# Nanobody mutations against a UPF0033 domain-containing protein

The target was a UPF0033 domain-containing protein from Cyanobacteriota.

Target sequence: MSDSPLSEHNYNNNQPFIADAHLDLRGTPCPINFVRTKLKLEQMPPNSLLEVWLDPGEPVEQVPDSLVMEGYQLESIEERQEFFSLLIRRPTSLSIMER

Starting nanobody, numbered sequentially along the chain: QVQLVESGGGLVQAGGSLRLSCAASGRTSRIILMGWYRQAPGKQRELVAAIAGRTITDYGDFVKGRFTISRGNAKNTVYLQMNSLSVEDTAVYYCAAAGTYRLGPGGRFGEPFDYWGQGTQVTVSS

Here is the predicted structure of the unmutated complex.
Amino acid sequence: MSDSPLSEHNYNNNQPFIADAHLDLRGTPCPINFVRTKLKLEQMPPNSLLEVWLDPGEPVEQVPDSLVMEGYQLESIEERQEFFSLLIRRPTSLSIMER
Amino acid sequence: QVQLVESGGGLVQAGGSLRLSCAASGRTSRIILMGWYRQAPGKQRELVAAIAGRTITDYGDFVKGRFTISRGNAKNTVYLQMNSLSVEDTAVYYCAAAGTYRLGPGGRFGEPFDYWGQGTQVTVSS
Repeated sequence: MSDSPLSEHNYNNNQPFIADAHLDLRGTPCPINFVRTKLKLEQMPPNSLLEVWLDPGEPVEQVPDSLVMEGYQLESIEERQEFFSLLIRRPTSLSIMER
Repeated sequence: QVQLVESGGGLVQAGGSLRLSCAASGRTSRIILMGWYRQAPGKQRELVAAIAGRTITDYGDFVKGRFTISRGNAKNTVYLQMNSLSVEDTAVYYCAAAGTYRLGPGGRFGEPFDYWGQGTQVTVSS
């Protein structure tokens, strides 16, 4: 029969991420950008995905570290022409540090 | 454009240590992921370690706690501290960098690296 189309491995189990909400934090300095990201994530259901736009430099260098340290799940950071797009997931457990 | 220059390779006896350095130059403000790969003769290139920011790291399974990746100052240098070396660690070690990444299941980086150094030879003698 036909060969498996699964040879297109870049699509293998790698469904496009569709963010459940969006937050534009360009122009927002640290740590305010981090605080706003946390507050937005806390308003979203567990396992929800938030897209955040961050400036190059300190925002994109520090916000992901801070979110991961607090137990949020970083999915990706992608360079756009003048900023970075961060995809961050609210975990199913709010107390990841207990693991 | 980004250029990566490795240093610190060389010959070392089994059980010894080496510290590799990689300096990035050019448009480094857009680099968010740096790492090390290695390739031994006849083998596929494999991840050794990668770091985003200061704390988000991934290591190849063979590392088993022997190697540590770190950043120097925040911007343009990464180090690979290699301890307890064995002959199986003999390879060319390449620095790599990217302006993007995804984390797969288990928190592993993909292979998004766009910039590569020339490599530095590490040879472990028995």

All structures and effects on binding described here were computed, so they are plausible predictions rather than measurements.

Design 1. R30K changed a CDR1 arginine that lay against target E79 and formed a salt bridge with it. Under this mutation, the predicted interface became neither stronger nor weaker. The lysine still touched E79 but lost the bridge, while binder G99 gained a backbone hydrogen bond to the same glutamate, perhaps in compensation. The starting nanobody remained the template, the best design so far and the basis for the next.

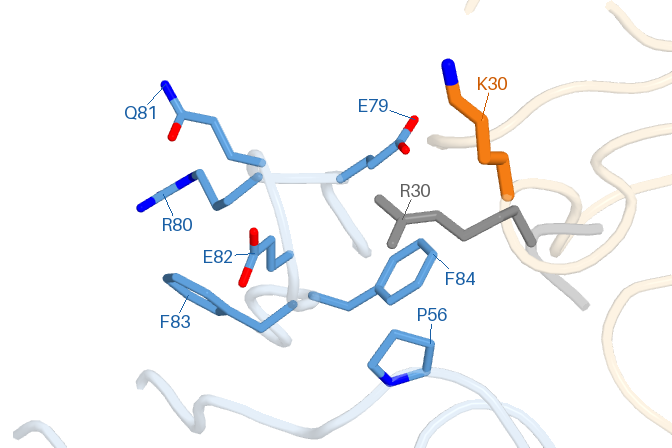
R30K near target P56, E79 and F84, with the old side chain in gray, the new one in orange and target residues in blue. Dashes in these pictures mark polar contacts in a single prediction; some don't hold up in repeat predictions, and the text doesn't count them.

Design 2. R102K and L103Y altered CDR3, where R102 rested on target F17 and S76, and L103 contacted target L74 and paired backbones with E75. Together they weakened predicted affinity and were dropped. The nanobody could not be placed reliably, so there were no contacts to explain the loss.

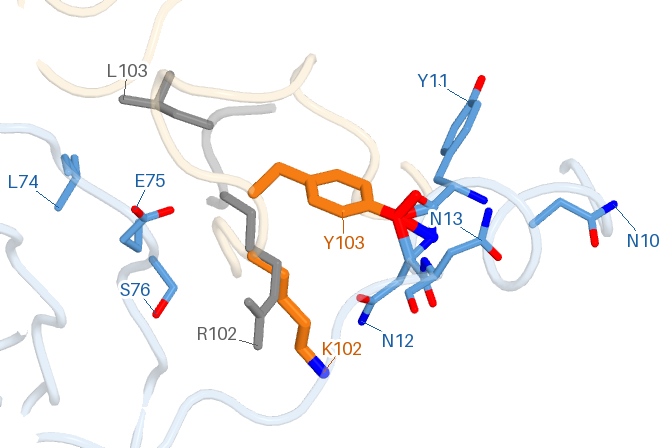
R102K and L103Y beside target N10 to N13 and L74 to S76.

Design 3. I56R replaced a CDR2 residue lying on target P64 and V68, and Y101V replaced a CDR3 residue that covered target L74 and I77 and paired backbones with I77. With both in place, modelled binding was weaker than for the template, which was kept. The pose was uncertain, but either a charge on a nonpolar patch or the loss of an aromatic ring could have been costly.

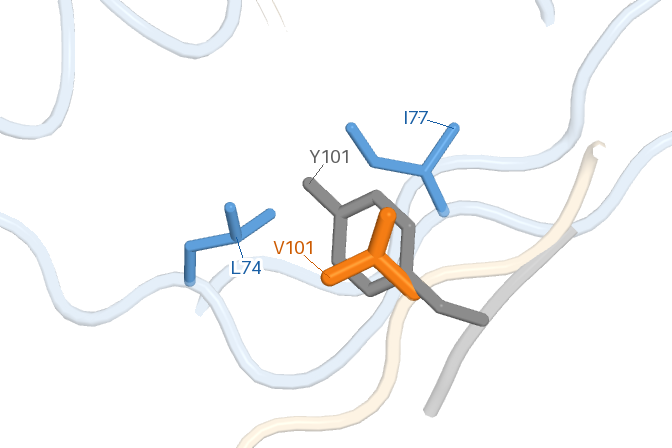
Y101V next to target L74 and I77.

Design 4. T100H and Y101F changed neighbours in CDR3. T100 had hydrogen-bonded to the backbone of target I77, while Y101 lay over L74 and I77. For the complex, this was a predicted gain in affinity, and the design became the template. H100 only grazed target I77, E78 and E79, whereas F101 kept the tyrosine's packing and backbone bond. The hydroxyl seemed dispensable on this hydrophobic surface, although the contacts did not explain the gain or assign it to either mutation.

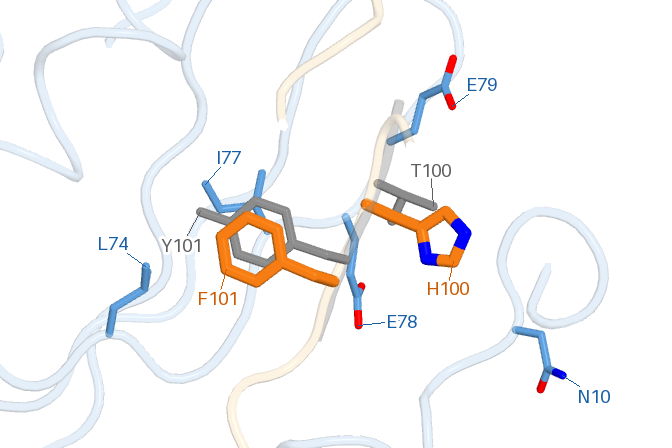
T100H and Y101F with target L74, I77, E78 and E79.

Design 5. I56Y was combined with R102N. I56 sat on target P64 and V68, and R102 now reached target N12, N13, F17 and S76. Under these mutations, the computed interface became much weaker, and neither was retained. No dependable pose emerged. Tyrosine may have been too bulky against the helix, or asparagine too short to stand in for arginine.

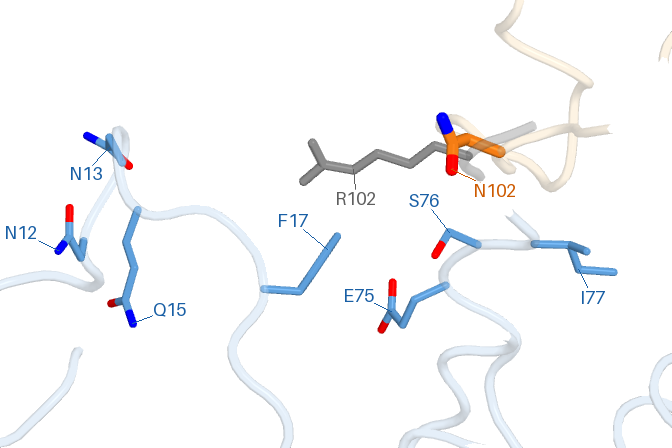
R102N among target N12, N13, F17 and S76.

Design 6. A52L enlarged a CDR2 alanine that had only brushed target D65. This mutation improved predicted affinity and joined the template. The leucine reached target I77, probably burying more of that hydrophobic side chain, and the nanobody shifted. Binder R30 gained contact with target F84, F101 with S76, and L103 with Q73. Meanwhile, binder R102 lost its packing against target F17 and S76, and L103 left target L74.

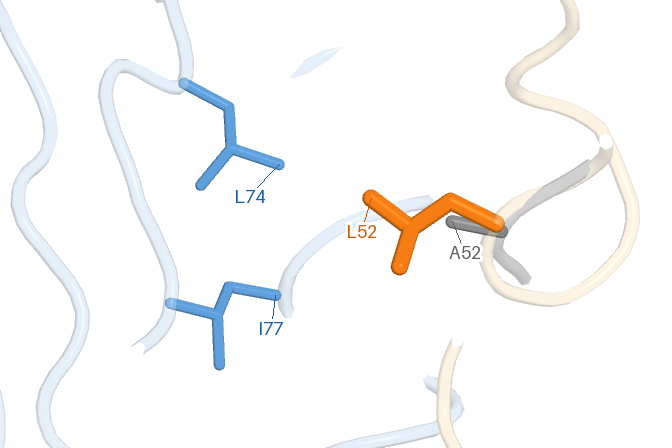
A52L alongside target L74 and I77.

Design 7. R30L and I32V both fell in CDR1. R30 lay against target P56, E79 and F84, formed a salt bridge with E79, and hydrogen-bonded to the backbones of R80 and Q81. I32 nestled among target V60, I77 and F84. With the pair in place, predicted binding about matched that of the template, which stayed unchanged. V32 kept the same partners, while L30 only skimmed target E79 and F84. The arginine's polar bonds therefore appeared replaceable, at least alongside V32.

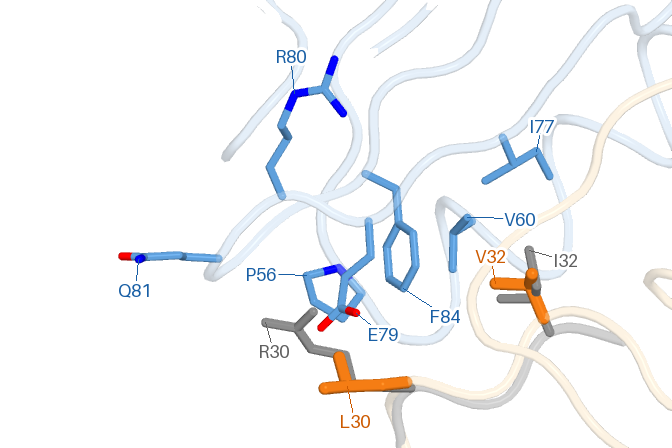
R30L and I32V facing target P56, V60, I77, E79 and F84.

Design 8. T55V changed a CDR2 threonine that hydrogen-bonded to target D65 through both backbone and side chain, and G99K changed a CDR3 glycine that hardly met target E79 and F84. The variant was computed to enhance affinity, and both mutations entered the template. V55 settled against target D65 and M69, and K99 formed a salt bridge with target E79. Nonpolar contact with the methionine and charge pairing with the glutamate could each have helped.

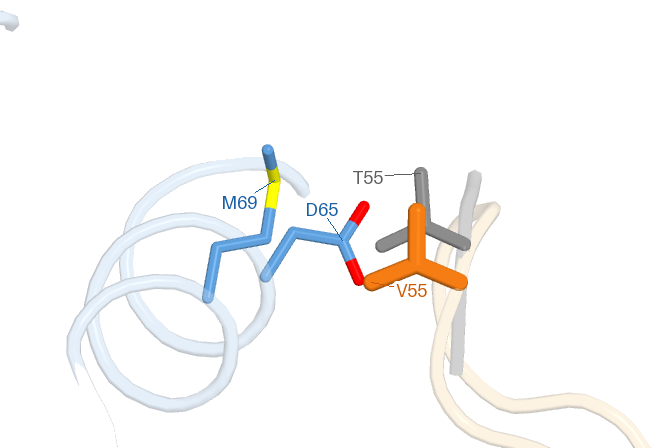
T55V beside target D65 and M69.

Design 9. R30S came with G53Q. R30 contacted target P56 and F84, bridged to E79 and bonded to the R80 and Q81 backbones, while G53 in CDR2 lightly touched target E61 and D65. Under these mutations, the predicted interface became far weaker, and the template stood. S30 hydrogen-bonded to target E79, and Q53 met E61 and the V60 backbone. However, the nanobody moved, separating its I32 from target V60, I56 from P64, and K99 from E79. The new bonds apparently did not repay the lost packing.

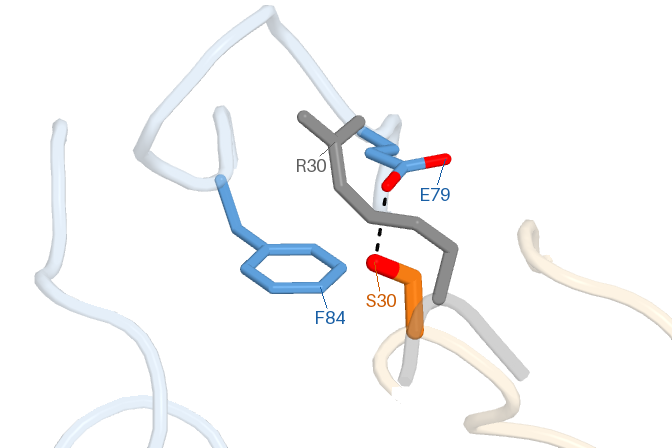
R30S near target E79 and F84, with the old binder laid onto the new pose.

Design 10. R30N replaced the same arginine, with its contacts around target E79 and F84, and I56P replaced the isoleucine on target P64 and V68. The pair sharply weakened expected affinity and was discarded. In an altered pose, N30 lay against target V60 and F84 and hydrogen-bonded to G57 and E61, while the new proline found no steady partner. Binder R54 gained a salt bridge to target D65, but I32 lost target V60 and F84, and L52 lost I77. Disrupted hydrophobic packing was again a likely cause.

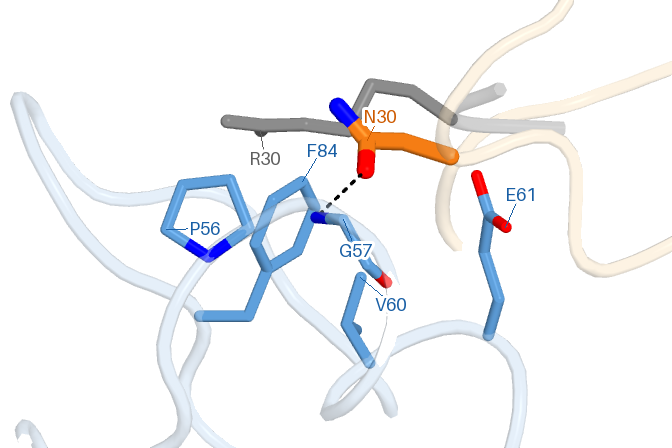
R30N near target G57, V60, E61 and F84, with the old binder superimposed on the new pose.

Design 11. R30S was paired with R54S, exchanging the arginine bridged to target E79 and a CDR2 arginine whose backbone bonded to target D65. With both serines in place, modelled binding was far weaker than for the template, so neither was kept. S54 preserved the backbone bond and S30 touched target F84, but the pose changed, parting binder I32 from target F84, L52 from I77, and I56 from P64. Removing two positive charges near an acidic surface may have contributed.

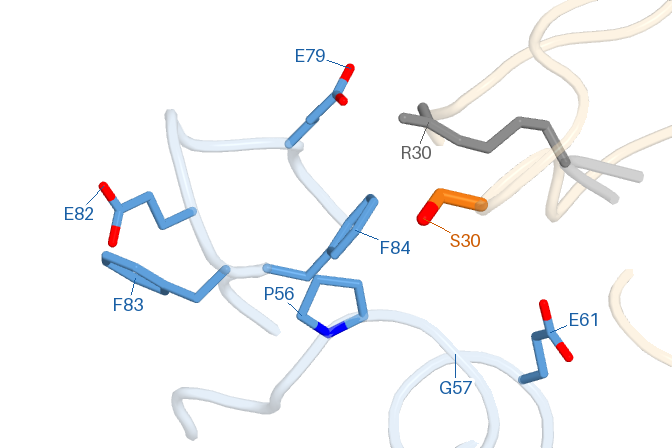
R30S with target P56, E79 and F84.

Design 12. I32Y and R102E changed the isoleucine among target V60, I77 and F84 and an arginine that now only skirted target Y11, N13 to Q15, E75 and S76. For the complex, this was a large predicted reduction in affinity, and the design was set aside. Y32 bonded to the backbone of target G57 and contacted V60, E61 and F84, while E102 grazed I77. The nanobody shifted, and its R30 lost target R80, Q81 and F84. The ring may have forced the move, though added negative charge was also suspect.

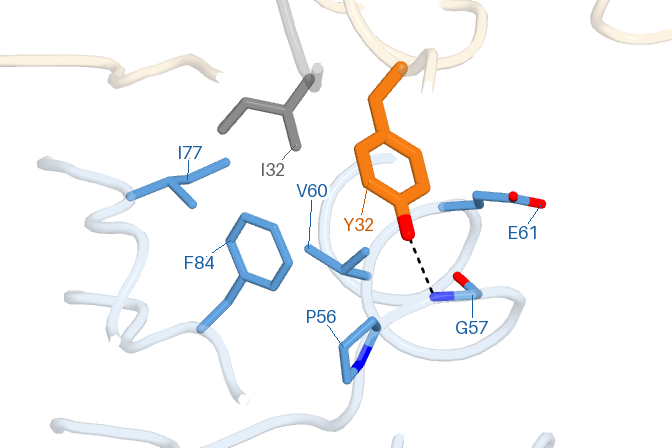
I32Y among target G57, V60, E61, I77 and F84.

Design 13. I32L alone swapped the isoleucine on target V60, I77 and F84 for its isomer. Under this mutation, the computed interface became much weaker, so isoleucine stayed. Leucine touched the same residues, although binder R30 lost target P56 and binder L52 lost target L74. These small differences hardly explained so large an effect. Since valine had been tolerated in design 7, the site may have preferred branching at the beta carbon.

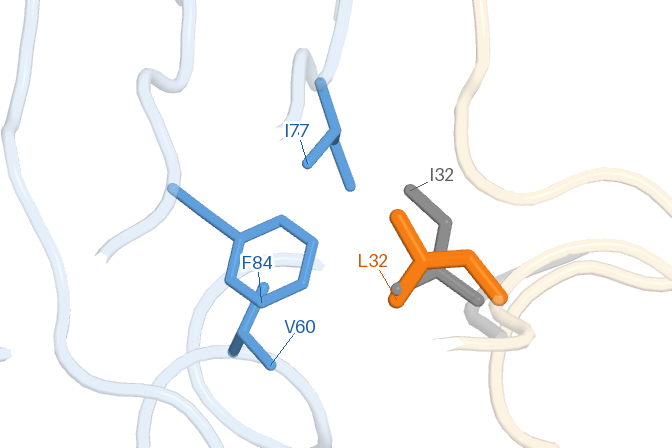
I32L against target V60, I77 and F84.

Design 14. K99G and L103G removed two CDR3 side chains. K99 had bridged to target E79, and L103 had rested on target Q73 and E75 while pairing backbones with E75. The mutations lowered predicted affinity and were not carried forward. G103 kept the backbone bond, but the side-chain packing and the lysine's salt bridge disappeared, as did the contacts of binder L52 with target L74 and binder I56 with target P64. The glycines may also have loosened the loop.

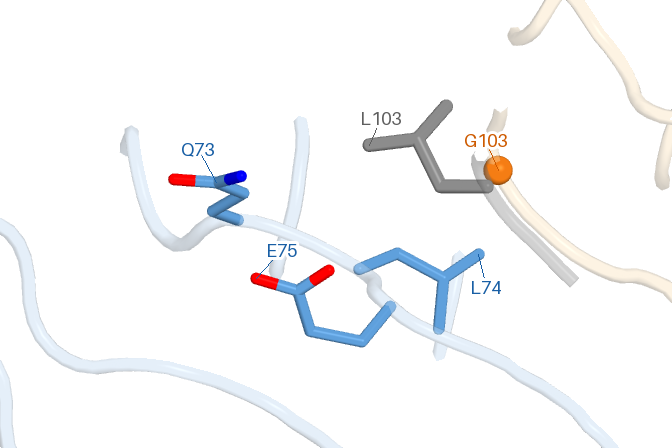
L103G beside target Q73, L74 and E75.

Design 15. I32T and R54K altered the residue lodged among target V60, I77 and F84 and the one bonded through its backbone to target D65. With these in place, expected binding was far weaker than for the template, which was retained. The pose was too uncertain to interpret. Threonine resembles valine in shape, but its hydroxyl would plausibly suit this nonpolar site poorly, although R54K could not be excluded as a cause.

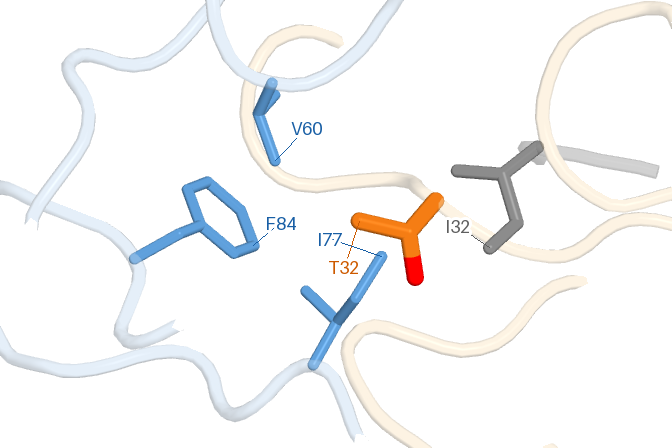
I32T with target V60, I77 and F84.

Design 16. I32Y, this time alone, replaced the isoleucine contacting target V60, I77 and F84. The variant was predicted to reduce affinity greatly and was rejected. Tyrosine again bonded to the backbone of target G57 and lay on V60 and E61. In the shifted pose, binder L103 gained target L74 and a backbone bond to I77, but binder R30 lost target R80, Q81 and F84. The tyrosine was thus enough for a large loss without R102E, probably because it did not fit the isoleucine's space.

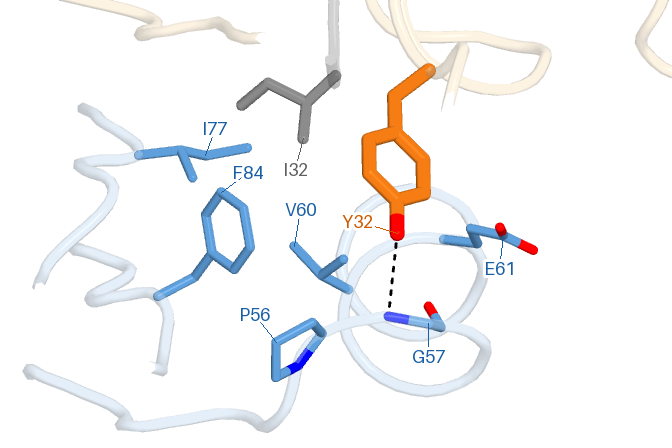
I32Y near target G57, V60, E61 and F84.

Design 17. F101R and R102Y changed the ring lying along target L74 to I77 and the arginine loosely touching the target's N-terminal loop, E75 and S76. Under this pair, the modelled interface became far weaker, leaving the template as it was. No reliable placement was found. A charge over target L74 and I77 seemed the likelier problem, but the mutations were not tested separately.

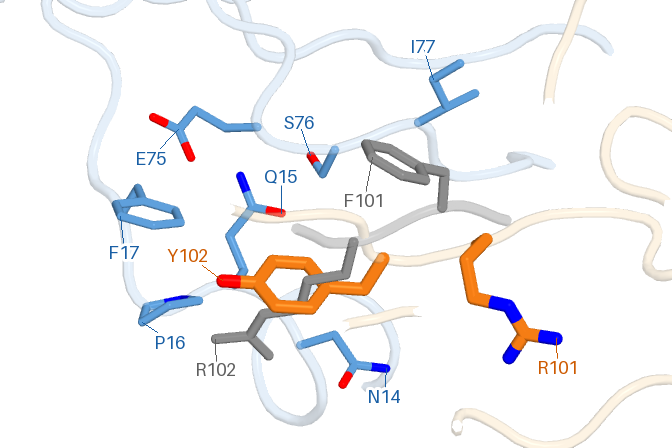
F101R and R102Y beside target N14 to F17 and E75 to I77.

Design 18. K99G and R102S replaced the lysine bridged to target E79 and the arginine with glancing contacts around target E75 and S76. They weakened predicted affinity and were not adopted. G99 lost the bridge, and S102 only brushed E75 and S76. Packing also lapsed between binder R30 and target P56, L52 and L74, and L103 and E75. Together with design 14, this suggested that the lysine was useful, though neither design isolated it.

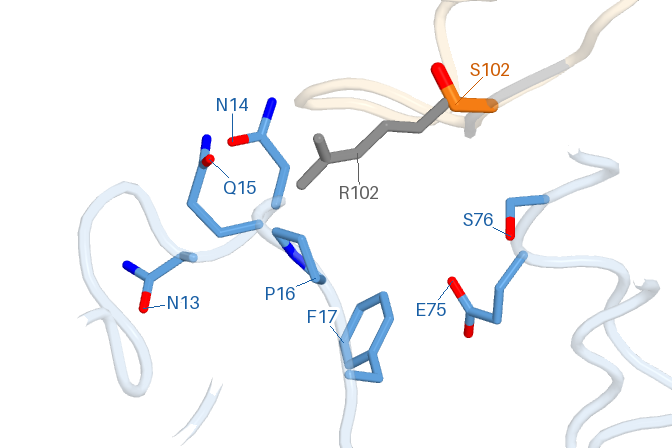
R102S near target N13, N14, Q15, E75 and S76.

The best overall was design 8, which carried A52L, T55V, G99K, T100H and Y101F. Its interface was confidently modelled, and it was predicted to bind far better than the starting nanobody.

Final sequence: QVQLVESGGGLVQAGGSLRLSCAASGRTSRIILMGWYRQAPGKQRELVAAILGRVITDYGDFVKGRFTISRGNAKNTVYLQMNSLSVEDTAVYYCAAAKHFRLGPGGRFGEPFDYWGQGTQVTVSS

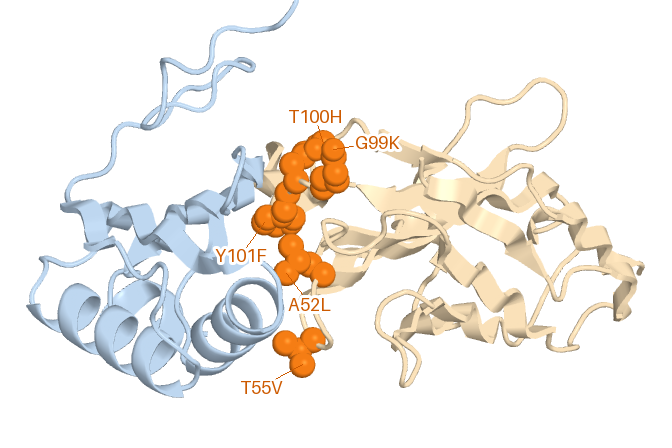
The whole final complex, with the target in pale blue, the binder in pale orange and side chains that differ from the start as orange spheres.

The predictions favored a binder that covered the target's hydrophobic V60, L74, I77 and F84 with closely fitting nonpolar side chains. The clearest evidence was for leucine over alanine at binder position 52 and isoleucine at 32, where valine was tolerated alongside R30L. Binder F101 and L103 lay along the target strand and paired with its backbone at I77 and E75. On the target helix, binder V55 covered D65 and M69, I56 covered P64 and V68, and the R54 backbone bonded to D65. Around this core, positive charges met the target's acids, with binder R30 and K99 at E79 and framework K75 at E61.

The predictions argued most directly against leucine or tyrosine at binder position 32. Paired mutations, which made blame less certain, also disfavored threonine at 32, short polar residues at 30, arginine, tyrosine or proline at 56, glycine at 99, loss of the ring at 101, and glycine or tyrosine at 103. Overall, they favored preserving the fit of the hydrophobic core over gaining hydrogen bonds that displaced it.